Substitutions in a nanobody designed against an anti-sigma factor antagonist

The target was an anti-sigma factor antagonist from Pseudomonadota.

Target sequence: MMQVDVRDDAGIVLIEPTGDIDGKTAPDFQDQVLVRVQPGARIVLNLARVPFMSSAGLRSMLLIYREAKSRGAKVVLAQVNKDIRGSMSATGFLSFFVVCDSVQDGMREAGG

Starting nanobody, numbered sequentially along the chain: QVQLVESGGGSVQAGGSLRLSCAASGYISSFDMVGWFRQAPGKEREGVAALFTIVDKTYYADSVKGRFTVSLDNAKNTVYLQMNSLKPEDTALYYCAAEKELGLGPLLPANYDYWGQGTQVTVSA

All structures and binding effects described here were computed, and none was measured.

1. For F52G with I54L, the predicted binding call was a large loss. In the starting binder's CDR2, F52 had rested against target F93, while I54 met target R59, L62 and L63 and hydrogen-bonded to R66 through its backbone. The mutant could not be placed reliably. Glycine removed a ring and leucine moved a branch point, so either could have loosened the fit.

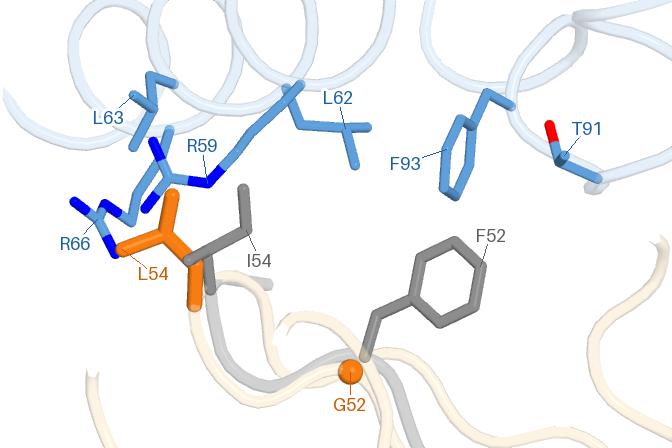
Binder I54L and F52G near target R59, L62, L63, R66 and F93, with old side chains gray, new ones orange and target residues blue. In every panel, a dashed line is a polar contact in that particular model; a bond that most other predictions lack is treated as absent in the text.

2. After I54A alone, the modelled interface was much less stable, with no dependable binding geometry. Alanine retained a backbone able to hydrogen-bond but lacked the reach to cover target L62 and L63. The nonpolar bulk of isoleucine therefore appeared important.

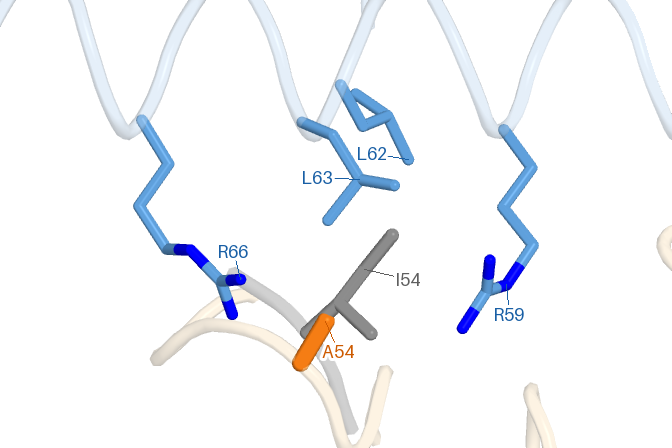
Binder I54A with target R59, L62, L63 and R66.

3. With V55N, Y59H, E101R and L104I, the predicted interaction suffered severely. Binder V55 had lain against target L62 and F96, and Y59 had hydrogen-bonded to the backbone of target T91. In CDR3, L104 had met target S87 and E101 had grazed S55. No convincing complex emerged. A polar amide on a hydrophobic patch and the loss of the tyrosine hydroxyl were both possible causes.

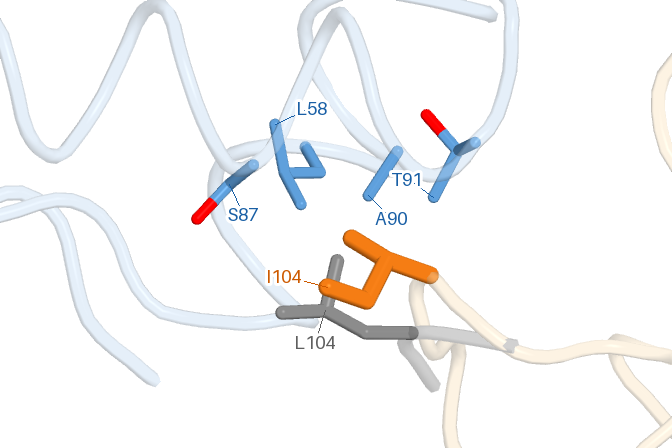
Binder L104I with target L58, S87, A90 and T91.

4. In the mutant carrying D32N, L102A, G103F and L104F, computed recognition of the target was far poorer. Binder D32, in CDR1, had formed a salt bridge with target R59, and L102 had covered target L58 and F93. The substitutions removed that charge, shortened the leucine and added rings near target S87 and T91. With the binding mode unresolved, their effects could not be separated.

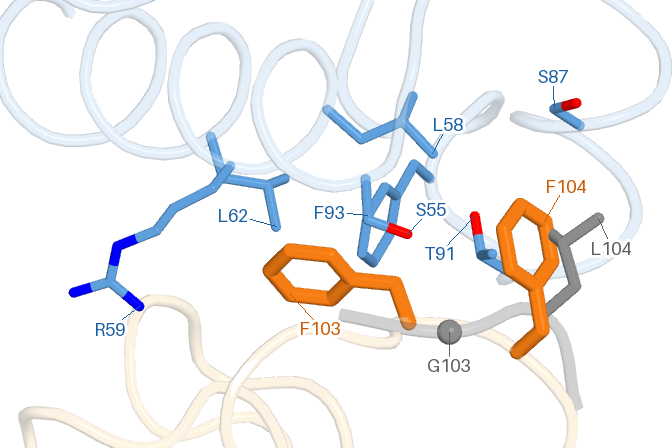
Binder L104F and G103F with target S55, L58, S87, T91 and F93.

5. Bearing F52Y, I54V, V55A and Y59F, the binder was predicted to bind much less strongly and found no clear position. These conservative substitutions added a hydroxyl near target F93, trimmed the side chains over target L62 and removed the hydroxyl that probably bonded to target T91. Several small losses may have accumulated.

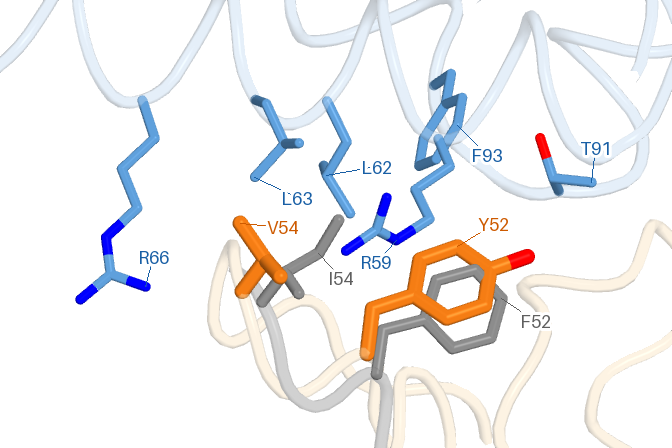
Binder I54V and F52Y with target R59, L62, L63, T91 and F93.

6. For F52N, K57L, K100L and L102M, the predicted binding call was a large gain, and this mutant became the current lead. Binder K57 had lain against target G92 and F96, whereas L57 met G92 and F93. M102 kept contact with target F93 and reached R59, giving up L58 and the backbone hydrogen bond to S55. N52 only brushed target L62 and F93, and position 100 had no lasting contact before or after. Elsewhere, binder L104 moved from target S87 to S55, and I54 lost L63. Replacing a charged lysine with leucine plausibly suited the hydrophobic surface, but no substitution could be credited alone.

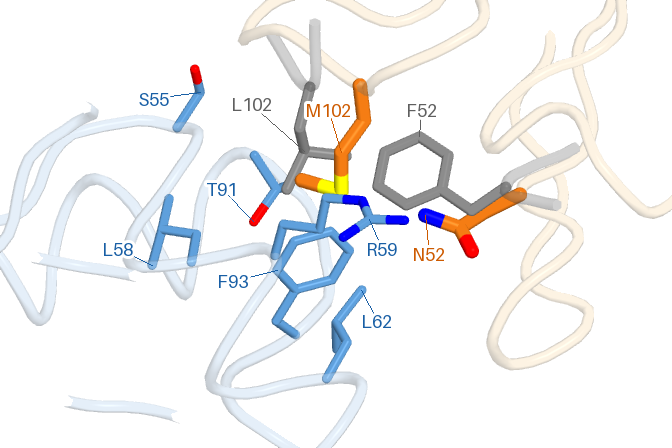
Binder L102M and F52N with target S55, L58, R59, L62 and F93.

7. After I54V and V55L, the modelled interface was much less stable than the current lead's. Binder I54 had contacted target L62 and R66, while V55 sat among L62, Y65 and F96. The mutant's placement was uncertain. Moving a carbon between neighbors preserved hydrophobicity, which suggested that shape also mattered here.

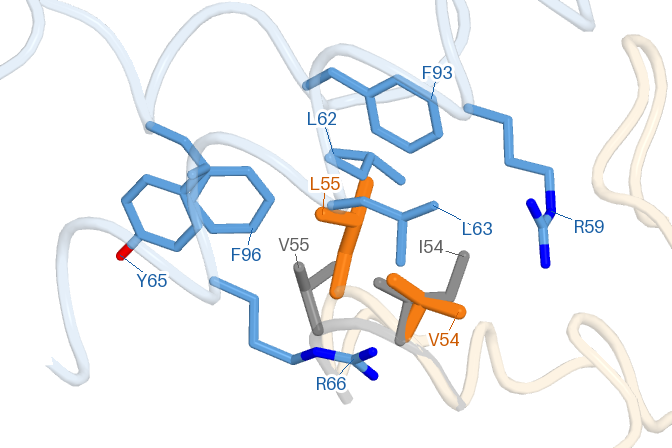
Binder V55L and I54V with target L62, Y65, R66 and F96.

8. With D32E, N52Y, L57I and Y59D, the predicted interaction suffered heavily, leaving no trustworthy arrangement. Glutamate lengthened the acid paired with target R59, while tyrosine and isoleucine reshaped the surface facing target F93. Aspartate at 59 was probably too short to replace tyrosine against target T91, although any of these could have contributed.

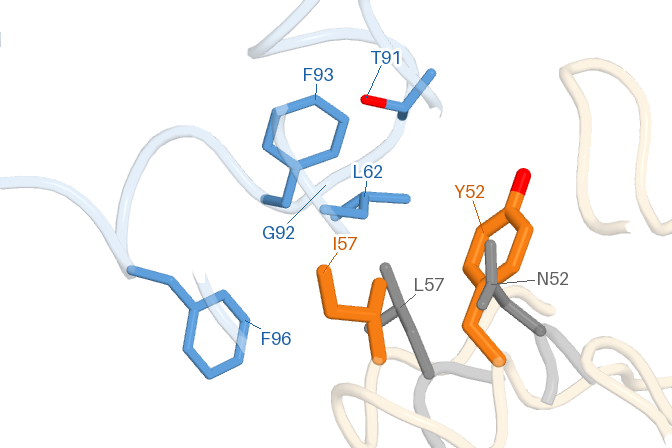
Binder L57I and N52Y with target L62, T91, G92 and F93.

9. In the mutant carrying D32E, I54E, V55A and L104V, computed recognition was far poorer, and no credible complex formed. The substitutions altered the partners of target R59 and S55 and stripped nonpolar surface from the residues covering target L62. Glutamate at 54 could in principle have paired with target R66, but a charge beside leucine was probably costly.

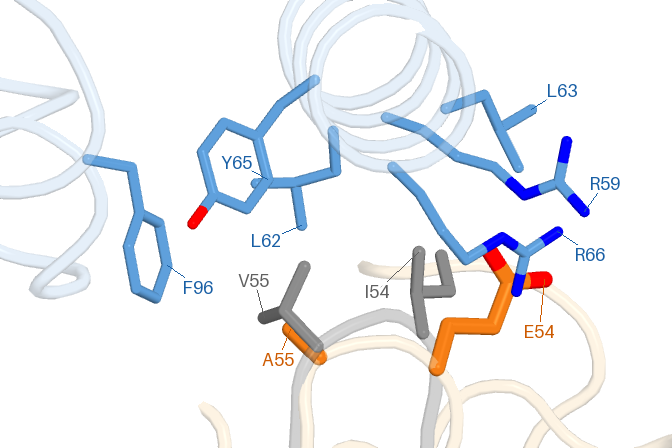
Binder I54E and V55A with target R59, L62, Y65, R66 and F96.

10. Bearing L57H alone, the binder was predicted to bind much less strongly. Leucine had fitted against target G92 and F93, whereas the histidine mutant had no well-defined position. Since lysine had been accommodated earlier, polarity alone was an incomplete explanation. The site seemed to prefer an aliphatic chain to a rigid polar ring.

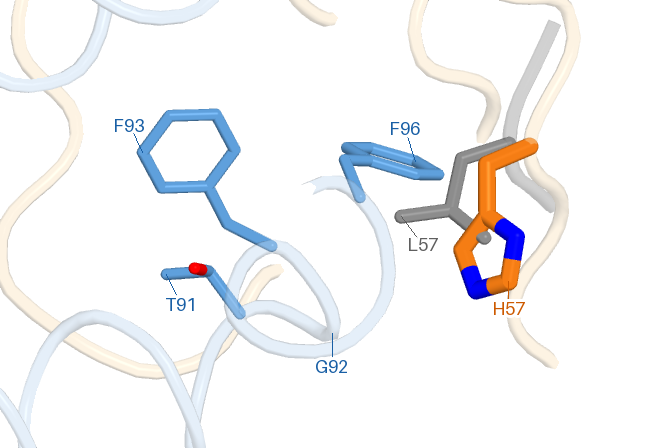
Binder L57H with target T91, G92, F93 and F96.

11. For L57Q with E101T, the predicted binding call was a large loss, without a reliable docking geometry. Binder E101 had no persistent target contact in the current lead, making position 57 the likelier cause. Glutamine would have brought an amide to target G92 and F93, though an indirect effect of threonine on CDR3 remained possible.

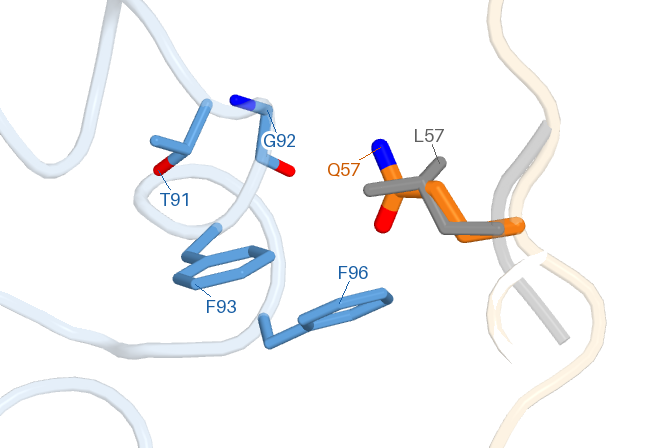
Binder L57Q with target T91, G92, F93 and F96.

12. After T58P and L107F, the modelled interface was more stable, and this mutant became the current lead. Neither position held a lasting target contact before or after, so contacts did not explain the gain. Proline may have stiffened CDR2, or phenylalanine may have supported CDR3.

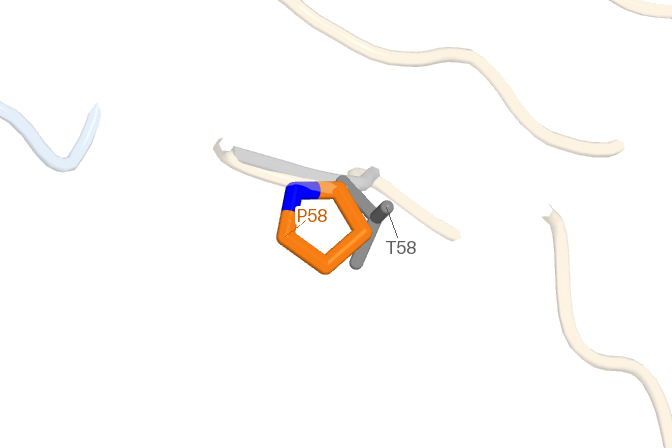
Binder T58P, with no target residue near enough to draw.

13. With I54V and G103E, the predicted interaction suffered greatly, and the binder shifted on the target. Binder I54 had covered target L62, L63 and R66, but V54 met Y65 and K69 instead. E103 formed a salt bridge with target R66, whereas G103 had skimmed S55. The new ion pair apparently could not compensate for leaving the original fit.

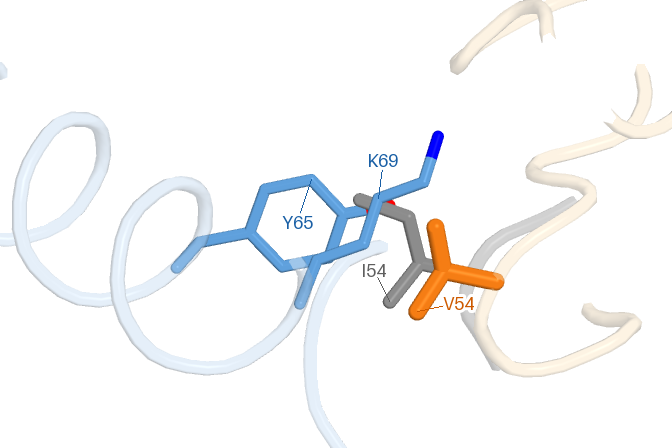
Binder I54V with target Y65 and K69.

14. In the mutant carrying D56G and G105D, computed recognition was far poorer, and the binding mode was unclear. Neither original residue had engaged the target consistently, so direct contacts offered no explanation. Adding glycine to CDR2 and removing it from CDR3 may have changed the loop conformations.

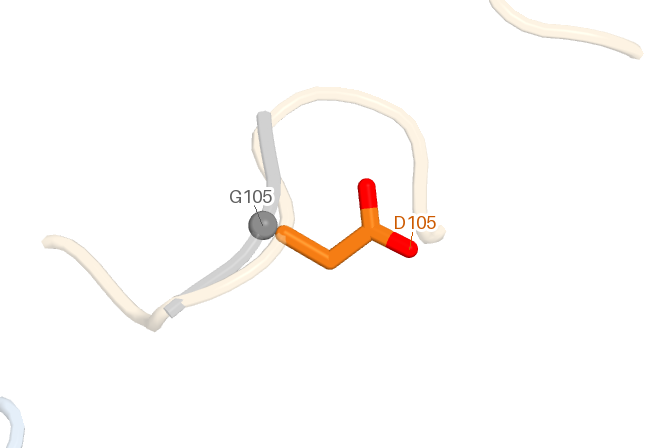
Binder G105D, with no target residue within drawing range.

15. Bearing D32T and L104A, the binder was predicted to bind much less strongly and could not be positioned with confidence. Threonine lacked the charge for the salt bridge to target R59, and alanine removed most of the side chain that had met target S55. Either loss might have sufficed.

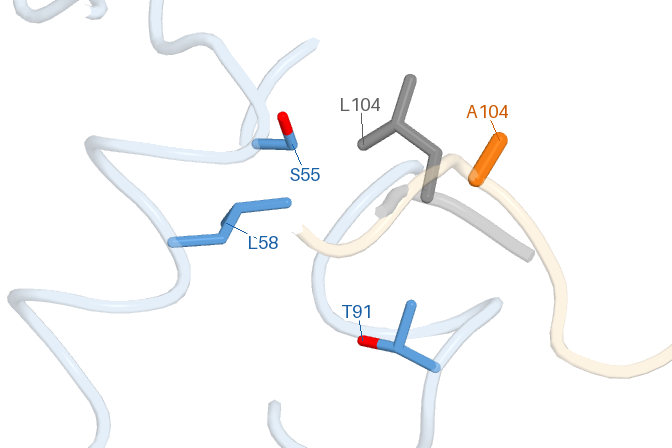
Binder L104A with target S55, L58 and T91.

16. For T53P, I54V, L57F and L104Y, the predicted binding call was a large loss, with no settled complex. In the current lead, binder T53 lightly touched target R66, L57 met G92 and F96, and L104 met S55. Rings in place of those leucines may have crowded the interface, while proline and valine could have disturbed the segment facing target L62, L63 and R66.

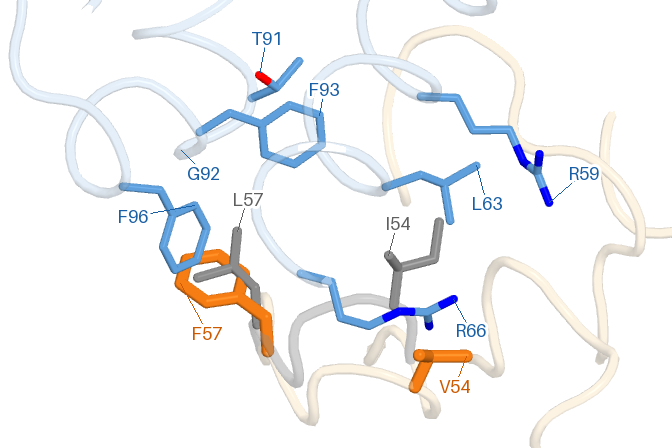
Binder L57F and I54V with target L63, R66, G92, F93 and F96.

17. After G103S alone, the modelled interface was more stable, and this mutant became the current lead. Serine, like glycine, made only glancing contact with target S55, so no new interaction accounted for the gain. It may have restrained CDR3 while remaining small enough to fit.

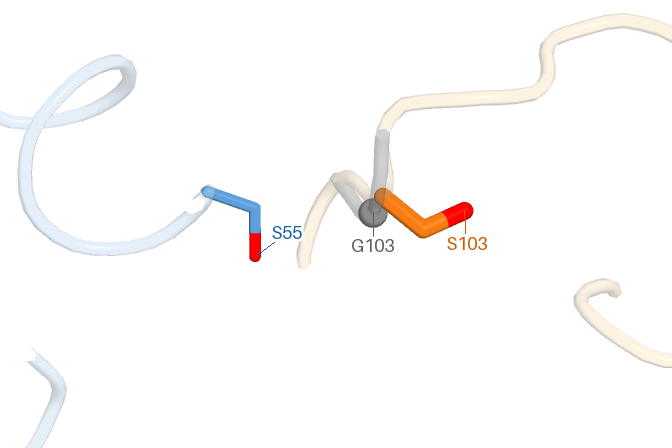
Binder G103S with target S55.

18. With S103R alone, the predicted interaction suffered severely. Serine had grazed target S55, whereas the arginine mutant had no dependable placement. Phenylalanine and glutamate here had also appeared in poorer mutants, so excess size was a more consistent explanation than positive charge.

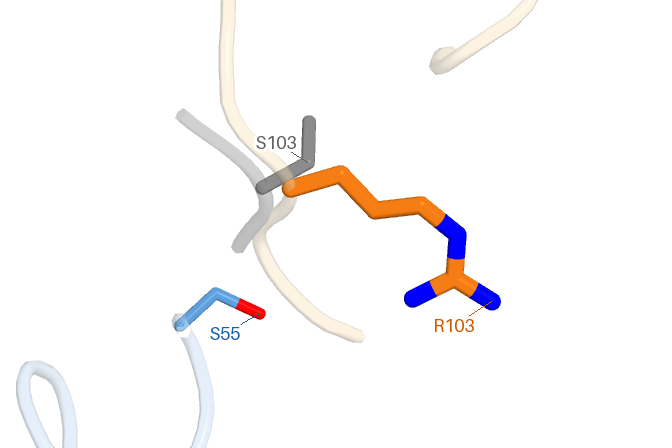
Binder S103R with target S55.

19. In the mutant carrying D32L, I54E, Y59F and S103E, computed recognition was far poorer, and no convincing geometry remained. The substitutions removed the groups that paired with target R59 and T91, brought a charge to target L62 and L63, and enlarged position 103. Each was a plausible liability.

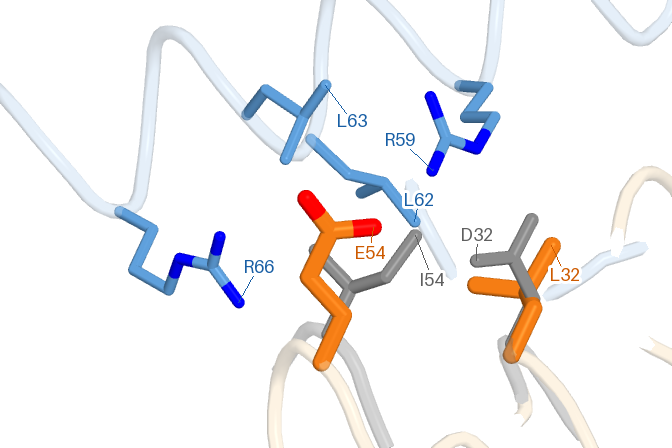
Binder I54E and D32L with target R59, L62, L63 and R66.

The best design overall was mutant 17, which carried F52N, K57L, T58P, K100L, L102M, G103S and L107F. It was predicted to bind far better than the starting nanobody, through a confidently modelled interface.

Final sequence: QVQLVESGGGSVQAGGSLRLSCAASGYISSFDMVGWFRQAPGKEREGVAALNTIVDLPYYADSVKGRFTVSLDNAKNTVYLQMNSLKPEDTALYYCAAELEMSLGPFLPANYDYWGQGTQVTVSA

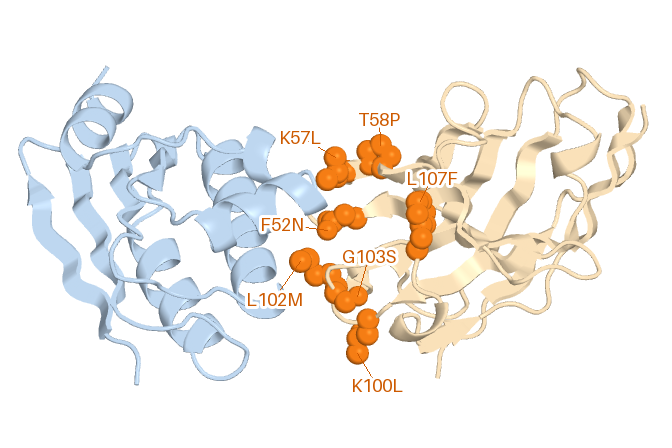
The final complex, with the target pale blue, the binder pale orange and side chains that differ from the start as orange spheres.

The predictions favored aliphatic side chains across the target's largely helical, hydrophobic face. Binder I54 covered target L62, L63 and R66, and V55 met L62, Y65 and F96. Binder L57 lay against target G92, F93 and F96, M102 against L58, R59 and F93, and L104 against S55 and T91. The polar anchors were the salt bridge from binder D32 to target R59 and the hydrogen bond from binder Y59 to the backbone of target T91. Position 103 suited a small residue, preferably serine, and position 52 did not need an aromatic ring.

The clearest things to avoid, each tested alone, were alanine at binder position 54, histidine at 57 and arginine at 103. Every mutant that altered binder D32, I54, V55, Y59 or L104 also fared much worse, even with similar side chains. Nearly all of those carried several substitutions, so the predictions favored keeping these residues without establishing that each was indispensable.